Researcher: The target is a helix-turn-helix conjugative transposon-like domain-containing protein from Brevibacillus: MKLLPLVTRAQGNDDNALIEIFKMFEPKIQKSLRVIKRHDMKEDYKQEVYLRIIKAVRKYDLENVPDFIQYITSKK

The starting antibody Fv, numbered sequentially along each chain, is: VH: EVQLVESGGGLVQPGGSLKLSCAASGFTFSRSLIHWVRQASGKGLEWVGRIEPKANNYATAYAASMRGRLTISRDDSKNTAFLQMNSLKSDDTAMYYCVIGVQTEADQWGQGTLVTVSS VL: DIVMTQSPLSLSVTPGEPASISCRSSQSLLAGFGFNFLEWYLQKPGQSPQPLIYLNSLRFSGVPDRFSGSGSGTDFTLKIIRVEAEDAGTYYCMQKFEDPNTFGQGTRLEIK

Predicted complex (target, then binder):
């Protein structure tokens, strides 16, 4: 499923679309978690990342940034 | 300055029809998911249905009690959503709200338009 | 349809005191990644409903931090740490887990 239709739905407060966006990022999140040893720290990190994704989806301006993946994965 | 204004309510006889409008401004309407919710006087809220944006092929969903009597539509060029109601019954008497997801803010609710179904 | 049941149906609270409103669903609202598809709304007298909480635990922008949502699965709670006069009105929970979306019957909060 393409990300842009999901972001559009999630911006319209469709929580199922938000869950699908989380699924698309899950491999990258799990890769980042590998360096964290303590379970409680892993859970805190995951929650922080999910909250960041939620905020990014709500702030994403589809008119001015054509590729949401490029937007949220920008290292800058 | 997000604004939502419902209109088209009024008095109608049982079996009649009515088309409600929801005019929107101040945000990108064409990407928003649109719901209709109603509230009978002194009662709770009842979800009526929704229409999805163009990216999801304008898919619709309706409450079971309303299926077959309602059509939700939108005209993105006019920033307007519509609720066509047919075969109206006295228990359809309620305040009807449009509810629209706005990209950077909480869901926005209009002020409502009153539909009264009475002989 | 998922039935949403609120309790109490009415409560009266002294300003500055806490308030707690319960919402129970006939089915689990727990979706993936630990999120529950439940929202809370406040309808002040003479006004349309305004959103407070989404995904059970997240506040919408502009909602004071004295409001919080907790619980999971079928049991949910909205808490107000210190009630203010402006919090008066009717509170509704709503599930977005499946169609049709359904609301609780409402809880009237009055300020003494």
């Amino acid at each position: 499923m393409k990300l842009l239709p999901l972001v559009t739905r999630a911006q319209g407060n469709d929580d199922n679309a938000l869950i699908e966006i989380f699924k698309m990022f899950e491999p990258k999140i799990q890769k980042s978690l590998r360096v964290i040893k303590r379970h409680d720290m892993k859970e805190d990190y995951k929650q922080e990342v999910y909250l960041r994704i939620i905020k990014a989806v709500r702030k994403y301006d589809l008119e001015n940034v054509p590729d949401f993946i490029q937007y949220i994965t920008s290292k800058k | 300055e997000v604004q939502l204004v419902e209109s088209g309510g009024g008095l109608v006889q049982p079996g009649g029809s009515l088309k409600l409008s929801c005019a929107a401004s101040g945000f990108t309407f064409s990407r928003s998911l649109i719901h209709w919710v109603r509230q009978a006087s002194g009662k709770g809220l009842e979800w009526v249905g929704r229409i999805e944006p163009k990216a999801n092929n304008y898919a619709t969903a309706y409450a079971a009690s309303m299926r077959g009597r309602l059509t939700i539509s939108r005209d993105d060029s006019k920033n307007t959503a519509f609720l066509q109601m047919n075969s109206l019954k006295s228990d359809d008497t309620a305040m009807y709200y449009c509810v629209i997801g706005v990209q950077t803010e909480a869901d926005q609710w209009g002020q409502g338009t009153l539909v009264t179904v009475s002989s | 349809d998922i039935v949403m049941t609120q309790s109490p149906l009415s409560l009266s609270v002294t300003p500055g005191e806490p308030a707690s409103i319960s919402c129970r669903s006939s089915q689990s609202l727990l979706a993936g990644f630990g999120f529950n598809f439940l929202e809370w709304y406040l309808q002040k007298p003479g006004q349309s409903p305004q959103p407070l909480i989404y995904l059970n635990s997240l506040r919408f922008s502009g909602v004071p931090d004295r409001f919080s949502g907790s619980g999971s699965g079928t049991d949910f709670t909205l808490k107000i740490i210190r009630v203010e006069a402006e919090d008066a009105g009717t509170y509704y929970c709503m599930q977005k887990f499946e169609d049709p979306n359904t609301f609780g019957q409402g809880t009237r909060l009055e300020i003494k």

Modeller: All structures and outcomes here are computed rather than measured, and real binding may differ.

Researcher: Heavy-chain Gln103, in CDR-H3, has no reliable contacts, since the starting placement is uncertain. What's the verdict on Q103N?

Modeller: Neutral. Predicted binding is about the same, and the placement stays uncertain. The baseline keeps Gln103.

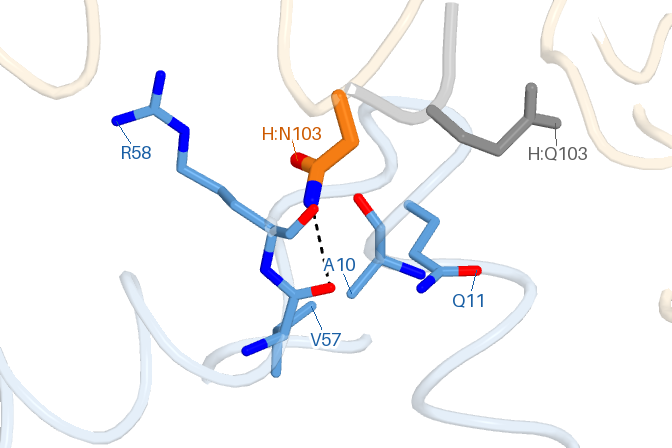
Heavy-chain Q103N near target Ala10, Gln11, Val57 and Arg58, with the old side chain gray, the new one orange and target residues blue. Throughout, dashed lines are the polar contacts of just the one model drawn; the description keeps to bonds found in a majority of the models.

Researcher: Heavy-chain Asp107, in the same loop, also lacks dependable contacts. Suppose D107Q were present. Would the antibody be a poorer binder?

Modeller: No, a better one in the prediction. It now settles into place, with Gln107 grazing target Asn13. A neutral amide may suit that spot better than a charge. This becomes the baseline.

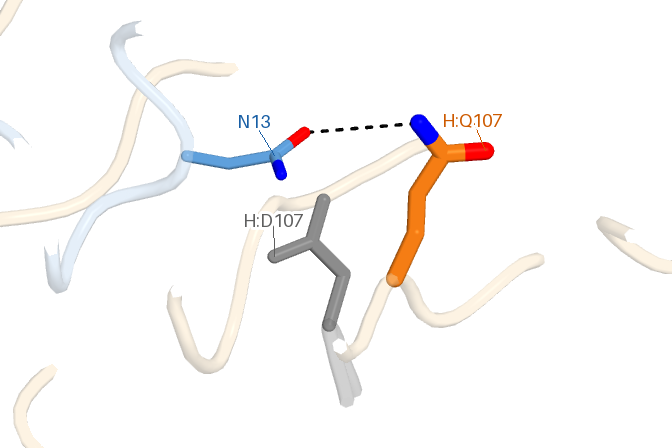
Heavy-chain D107Q with target Asn13.

Researcher: Heavy-chain Gly101 lightly touches target Gly12 and Asn13, while light-chain framework Tyr54 brushes target Asp15 and Ile54. Does heavy-chain G101D with light-chain Y54S bring stronger binding?

Modeller: No, predicted binding weakens greatly, and the placement becomes unreliable. Aspartate may crowd the target's loop, or serine may leave a gap, but the edits can't be judged separately.

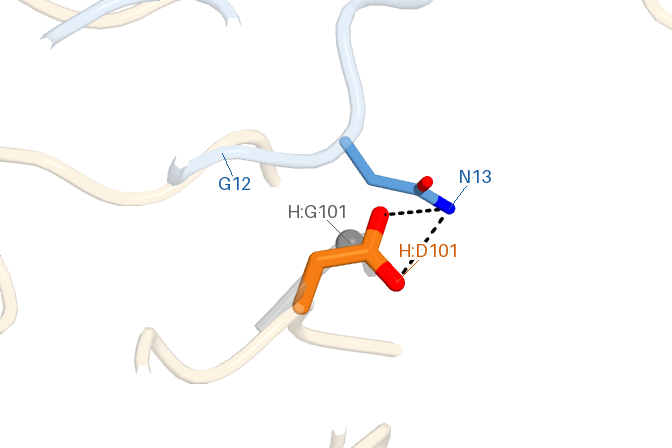
Heavy-chain G101D with target Gly12 and Asn13.

Researcher: Heavy-chain Asn56, in CDR-H2, just reaches target Arg9 and Asp14. Could N56W give a tighter hold?

Modeller: No, the expected hold is far looser, with no trustworthy arrangement. A bulky, rigid ring probably fits badly beside these charged residues.

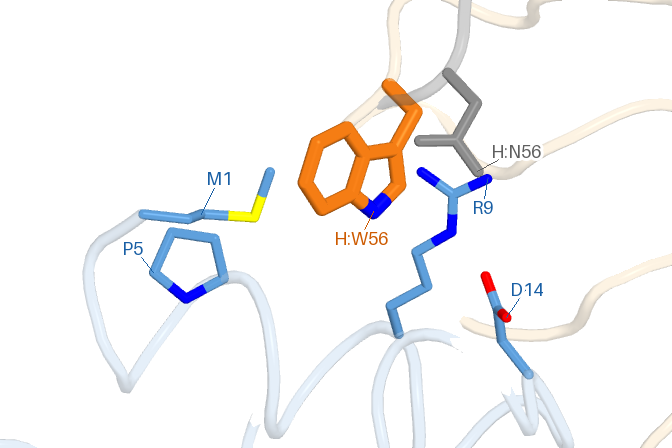
Heavy-chain N56W with target Met1, Pro5, Arg9 and Asp14.

Researcher: In CDR-L1, light-chain Ala31 rests on target Ile19, and light-chain Phe33 lies against target Ile19, Phe22, Lys23, Glu26 and Tyr50. Tell me what A31I/F33D does to affinity.

Modeller: It lowers predicted affinity sharply and leaves the docking uncertain. Aspartate would put a charge on a largely hydrophobic patch, near target Glu26, though the larger isoleucine could also be responsible.

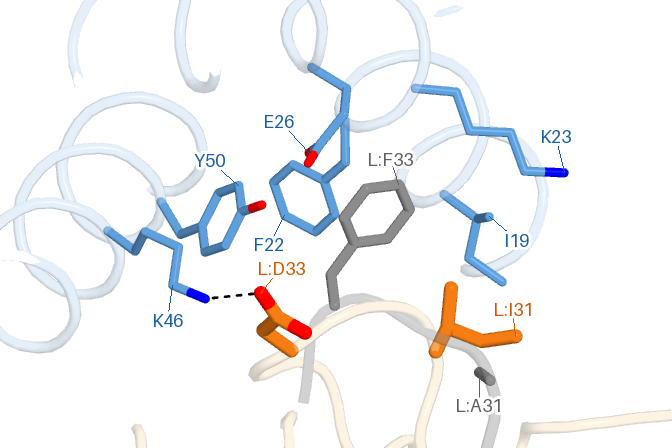
Light-chain A31I/F33D with target Ile19, Phe22, Lys23, Glu26, Lys46 and Tyr50.

Researcher: Heavy-chain Gln103 now skims target Ala10, Gln11, Asn13 and Arg58. Evaluate Q103L: better binder, worse or equivalent?

Modeller: Worse, as modelled, and no longer securely placed. Leucine's side chain can't form hydrogen bonds, which likely matters among these mostly polar neighbours.

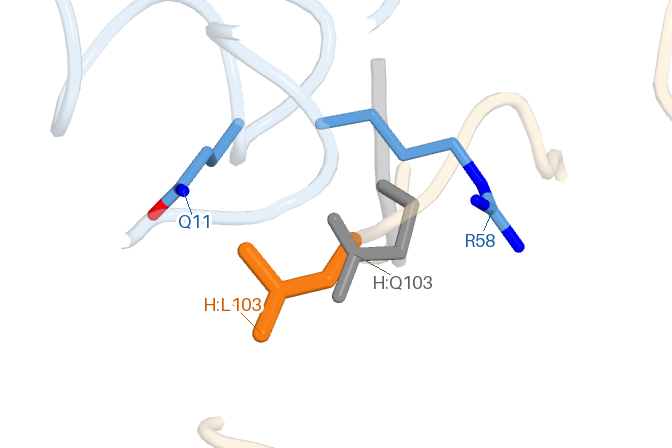
Heavy-chain Q103L laid onto the baseline's pose, with target Gln11 and Arg58.

Researcher: Heavy-chain Ser32 grazes target Gly12, and light-chain Phe37 sits against target Asp15, Asn16 and Ile19. What's the verdict on heavy-chain S32A with light-chain F37W?

Modeller: Unfavourable, with much weaker predicted binding and no settled position. Tryptophan may be too large there, but losing the serine hydroxyl could matter too.

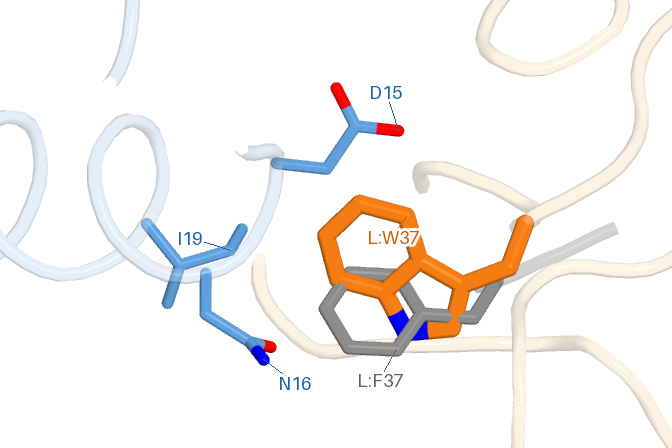
Light-chain F37W with target Asp15, Asn16 and Ile19.

Researcher: Light-chain Leu55, in CDR-L2, leans on target Asp15. Suppose L55V were present. Would this be a poorer binder?

Modeller: Yes, a far poorer one by prediction, with an unreliable placement. Valine is shorter and branches next to the backbone, so it may fail to fill the space.

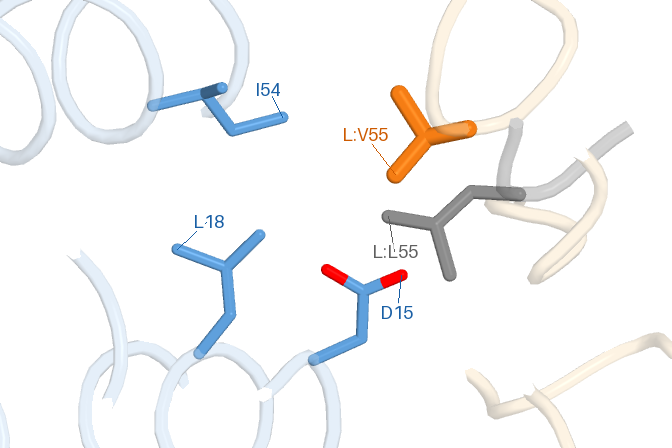
Light-chain L55V with target Asp15, Leu18 and Ile54.

Researcher: Take that same leucine against target Asp15. Does light-chain L55R bring stronger binding than the baseline?

Modeller: No, predicted binding roughly matches it. Arginine ends up near the like charge of target Arg58, and the antibody shifts. Heavy-chain Arg50 gains a salt bridge to target Asp14 but also nears target Arg9. Heavy-chain Arg31 and Leu33 lose hydrogen bonds to target Gln11 and Gly12, respectively. Gains and losses seem to cancel, and Leu55 stays.

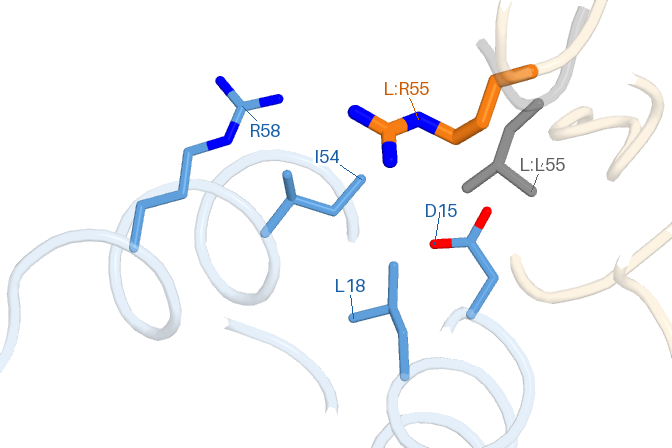
Light-chain L55R with target Asp15, Leu18, Ile54 and Arg58.

Researcher: Heavy-chain Gln103 still only brushes target Ala10, Gln11, Asn13 and Arg58. With D107Q present, could Q103N give a tighter hold?

Modeller: Yes, a much tighter predicted hold. Asn103 lies against target Arg58, and its backbone hydrogen-bonds to target Asn13. Heavy-chain Thr104 now contacts target Ala10 and Val57, and moves its hydrogen bond from the backbone of target Ala10 to that of Ile54. Light-chain Lys96 loses a salt bridge to target Asp15.

The shorter amide probably lets CDR-H3 seat more closely. This edit was neutral earlier, so its benefit appears to depend on D107Q. The baseline now carries both.

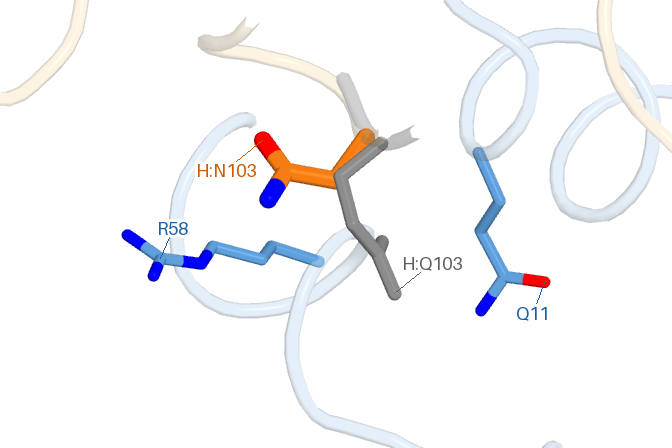
Heavy-chain Q103N with target Gln11 and Arg58.

Researcher: Heavy-chain Gln107 now hydrogen-bonds to target Asn13, and light-chain Leu58 lightly meets target Leu51 and Ile54. Tell me what heavy-chain Q107F with light-chain L58K does to affinity.

Modeller: Computed affinity falls steeply, and the arrangement becomes doubtful. Phenylalanine can't make that hydrogen bond, and lysine brings charge toward hydrophobic residues. Either could be the cause.

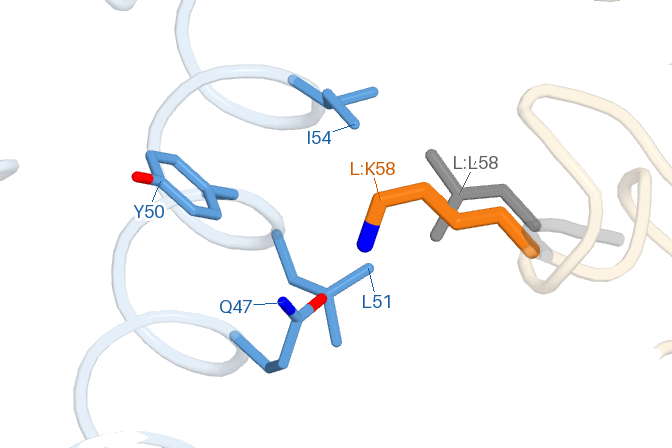
Light-chain L58K laid onto the baseline's pose, with target Gln47, Tyr50, Leu51 and Ile54.

Researcher: Heavy-chain Gln107 keeps that bond, and light-chain Leu55 still meets target Asp15. Evaluate heavy-chain Q107N with light-chain L55P: better, worse or equivalent?

Modeller: Much worse in the prediction, with no dependable docking. Asparagine may fall short of target Asn13, and proline may distort CDR-L2. Their effects can't be separated.

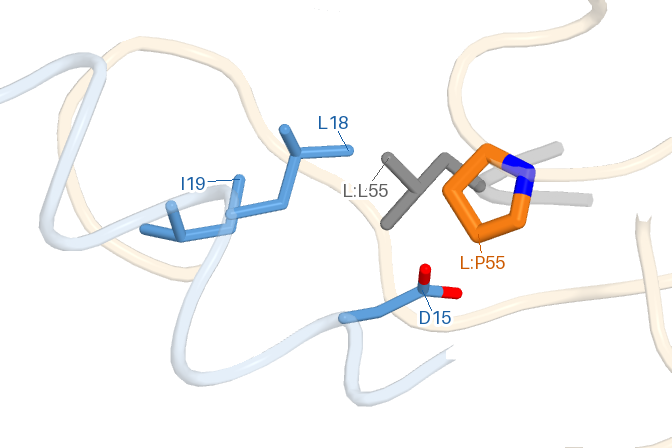
Light-chain L55P laid onto the baseline's pose, with target Asp15, Leu18 and Ile19.

Researcher: Heavy-chain Asn56 has faint contact with target Arg9 and Asp14. Heavy-chain Glu105 rests on target Ile54 and forms salt bridges with target Lys55 and Arg58. What's the verdict on N56R/E105N?

Modeller: Favourable: predicted binding improves. Arg56 lies against target Arg9 despite their like charges, and Asn105 against target Arg58, without the salt bridges. Heavy-chain Asn103 gains hydrogen bonds to the backbones of target Gln11 and Arg58, while heavy-chain Thr104 loses its bond to target Ile54. A better-seated loop may outweigh the lost charge pairs, but neither edit can be credited alone. Both join the baseline.

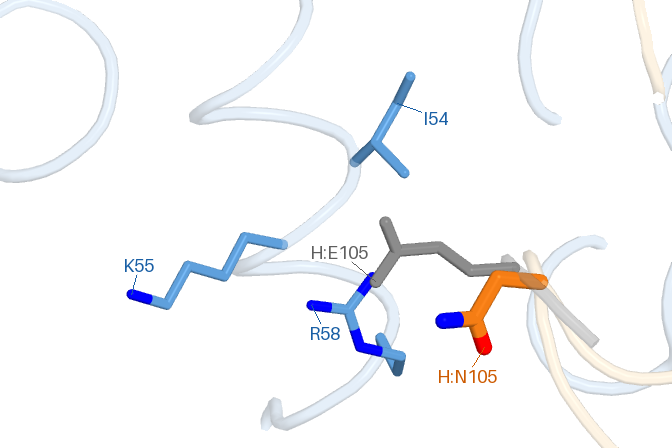
Heavy-chain E105N with target Ile54, Lys55 and Arg58.

Researcher: Light-chain Phe33 now covers target Ile19, Phe22, Lys23 and Tyr50. Suppose F33V were present. Would this be a poorer binder?

Modeller: No, it's predicted to be about as good. Valine touches target Phe22, Lys23 and Glu26. Heavy-chain Thr104 picks up target Leu18 and Ile54, while heavy-chain Asn103 loses its bond to target Asn13. A smaller hydrophobic residue apparently suffices, but the baseline keeps Phe33.

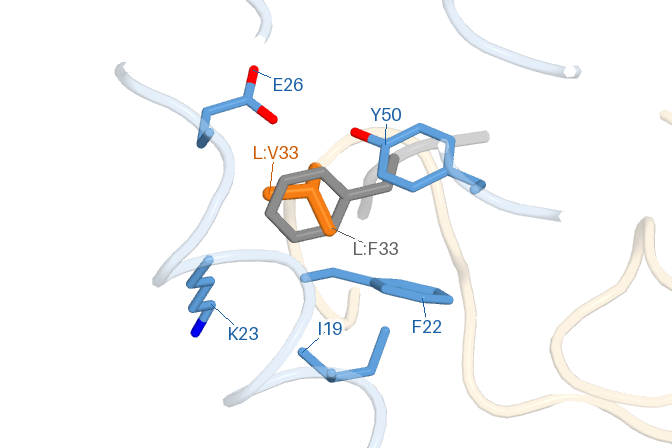
Light-chain F33V with target Ile19, Phe22, Lys23, Glu26 and Tyr50.

Researcher: Heavy-chain Arg31, in CDR-H1, contacts target Thr8 and Gln11, hydrogen-bonding to the latter's side chain and backbone. Does R31N bring stronger binding?

Modeller: No, expected binding is about level. Asparagine keeps only the contact with target Thr8, suggesting those hydrogen bonds add little. Arg31 stays.

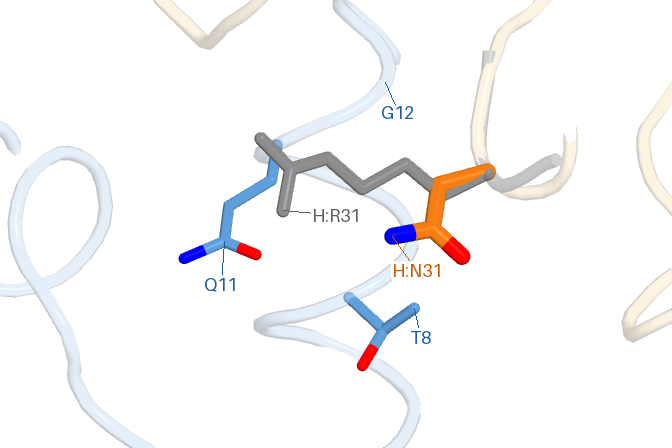
Heavy-chain R31N with target Thr8, Gln11 and Gly12.

Researcher: Heavy-chain Gly101 just touches target Gly12 and Asn13. Could G101A give a tighter hold?

Modeller: No, the modelled hold is far looser. Alanine presses on both residues, and light-chain Lys96 gains bonds to target Asn13 and Asp15. However, heavy-chain Asn103 loses its backbone hydrogen bonds to target Gln11 and Asn13, and heavy-chain Arg31 loses one to target Gln11. Even a methyl group seems enough to unseat the loop.

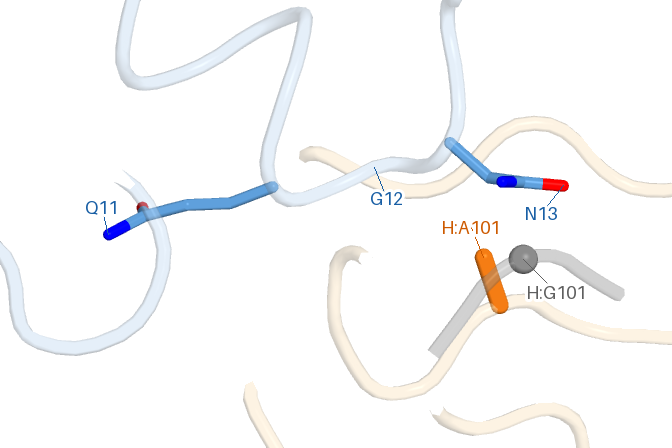
Heavy-chain G101A with target Gln11, Gly12 and Asn13.

Researcher: Which candidate is best overall?

Modeller: The one carrying heavy-chain N56R/Q103N/E105N/D107Q. It has a confident modelled interface and is predicted to bind far better than the start: VH: EVQLVESGGGLVQPGGSLKLSCAASGFTFSRSLIHWVRQASGKGLEWVGRIEPKARNYATAYAASMRGRLTISRDDSKNTAFLQMNSLKSDDTAMYYCVIGVNTNAQQWGQGTLVTVSS VL: DIVMTQSPLSLSVTPGEPASISCRSSQSLLAGFGFNFLEWYLQKPGQSPQPLIYLNSLRFSGVPDRFSGSGSGTDFTLKIIRVEAEDAGTYYCMQKFEDPNTFGQGTRLEIK

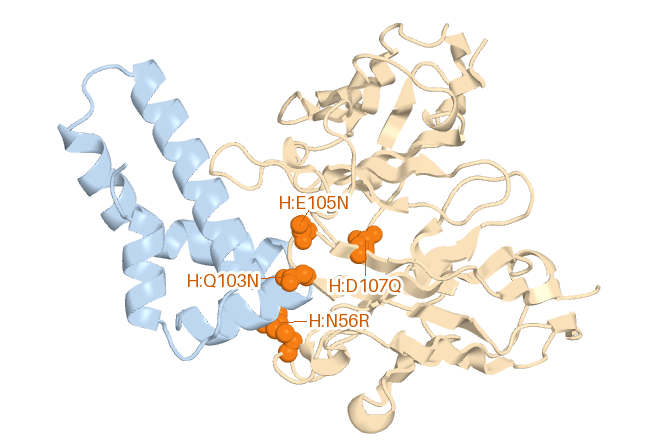
The final complex, with the target pale blue, the binder pale orange and side chains that differ from the start as orange spheres.

Researcher: What does this target want from a binder?

Modeller: The predictions favour a close, polar fit around target Gln11 to Asn13 and Arg58. That means heavy-chain glycine at 101 and neutral amides at 103 and 107, the short one at 103. Heavy-chain Thr104 and Leu33 add packing and backbone hydrogen bonds. Heavy-chain Arg56 and Asn105 are favoured as a pair, while heavy-chain 31 accepts arginine or asparagine.

Light-chain Ala31, Phe33, Phe35 and Phe37 together provide hydrophobic cover for target Ile19, Phe22 and Tyr50, with valine tolerated at 33. Light-chain 55, beside target Asp15, suits leucine and tolerates arginine.

The predictions argue against added bulk at heavy-chain 101, leucine at heavy-chain 103, tryptophan at heavy-chain 56 and valine at light-chain 55. Charges facing the target's hydrophobic surfaces also look risky, though that evidence comes only from paired edits.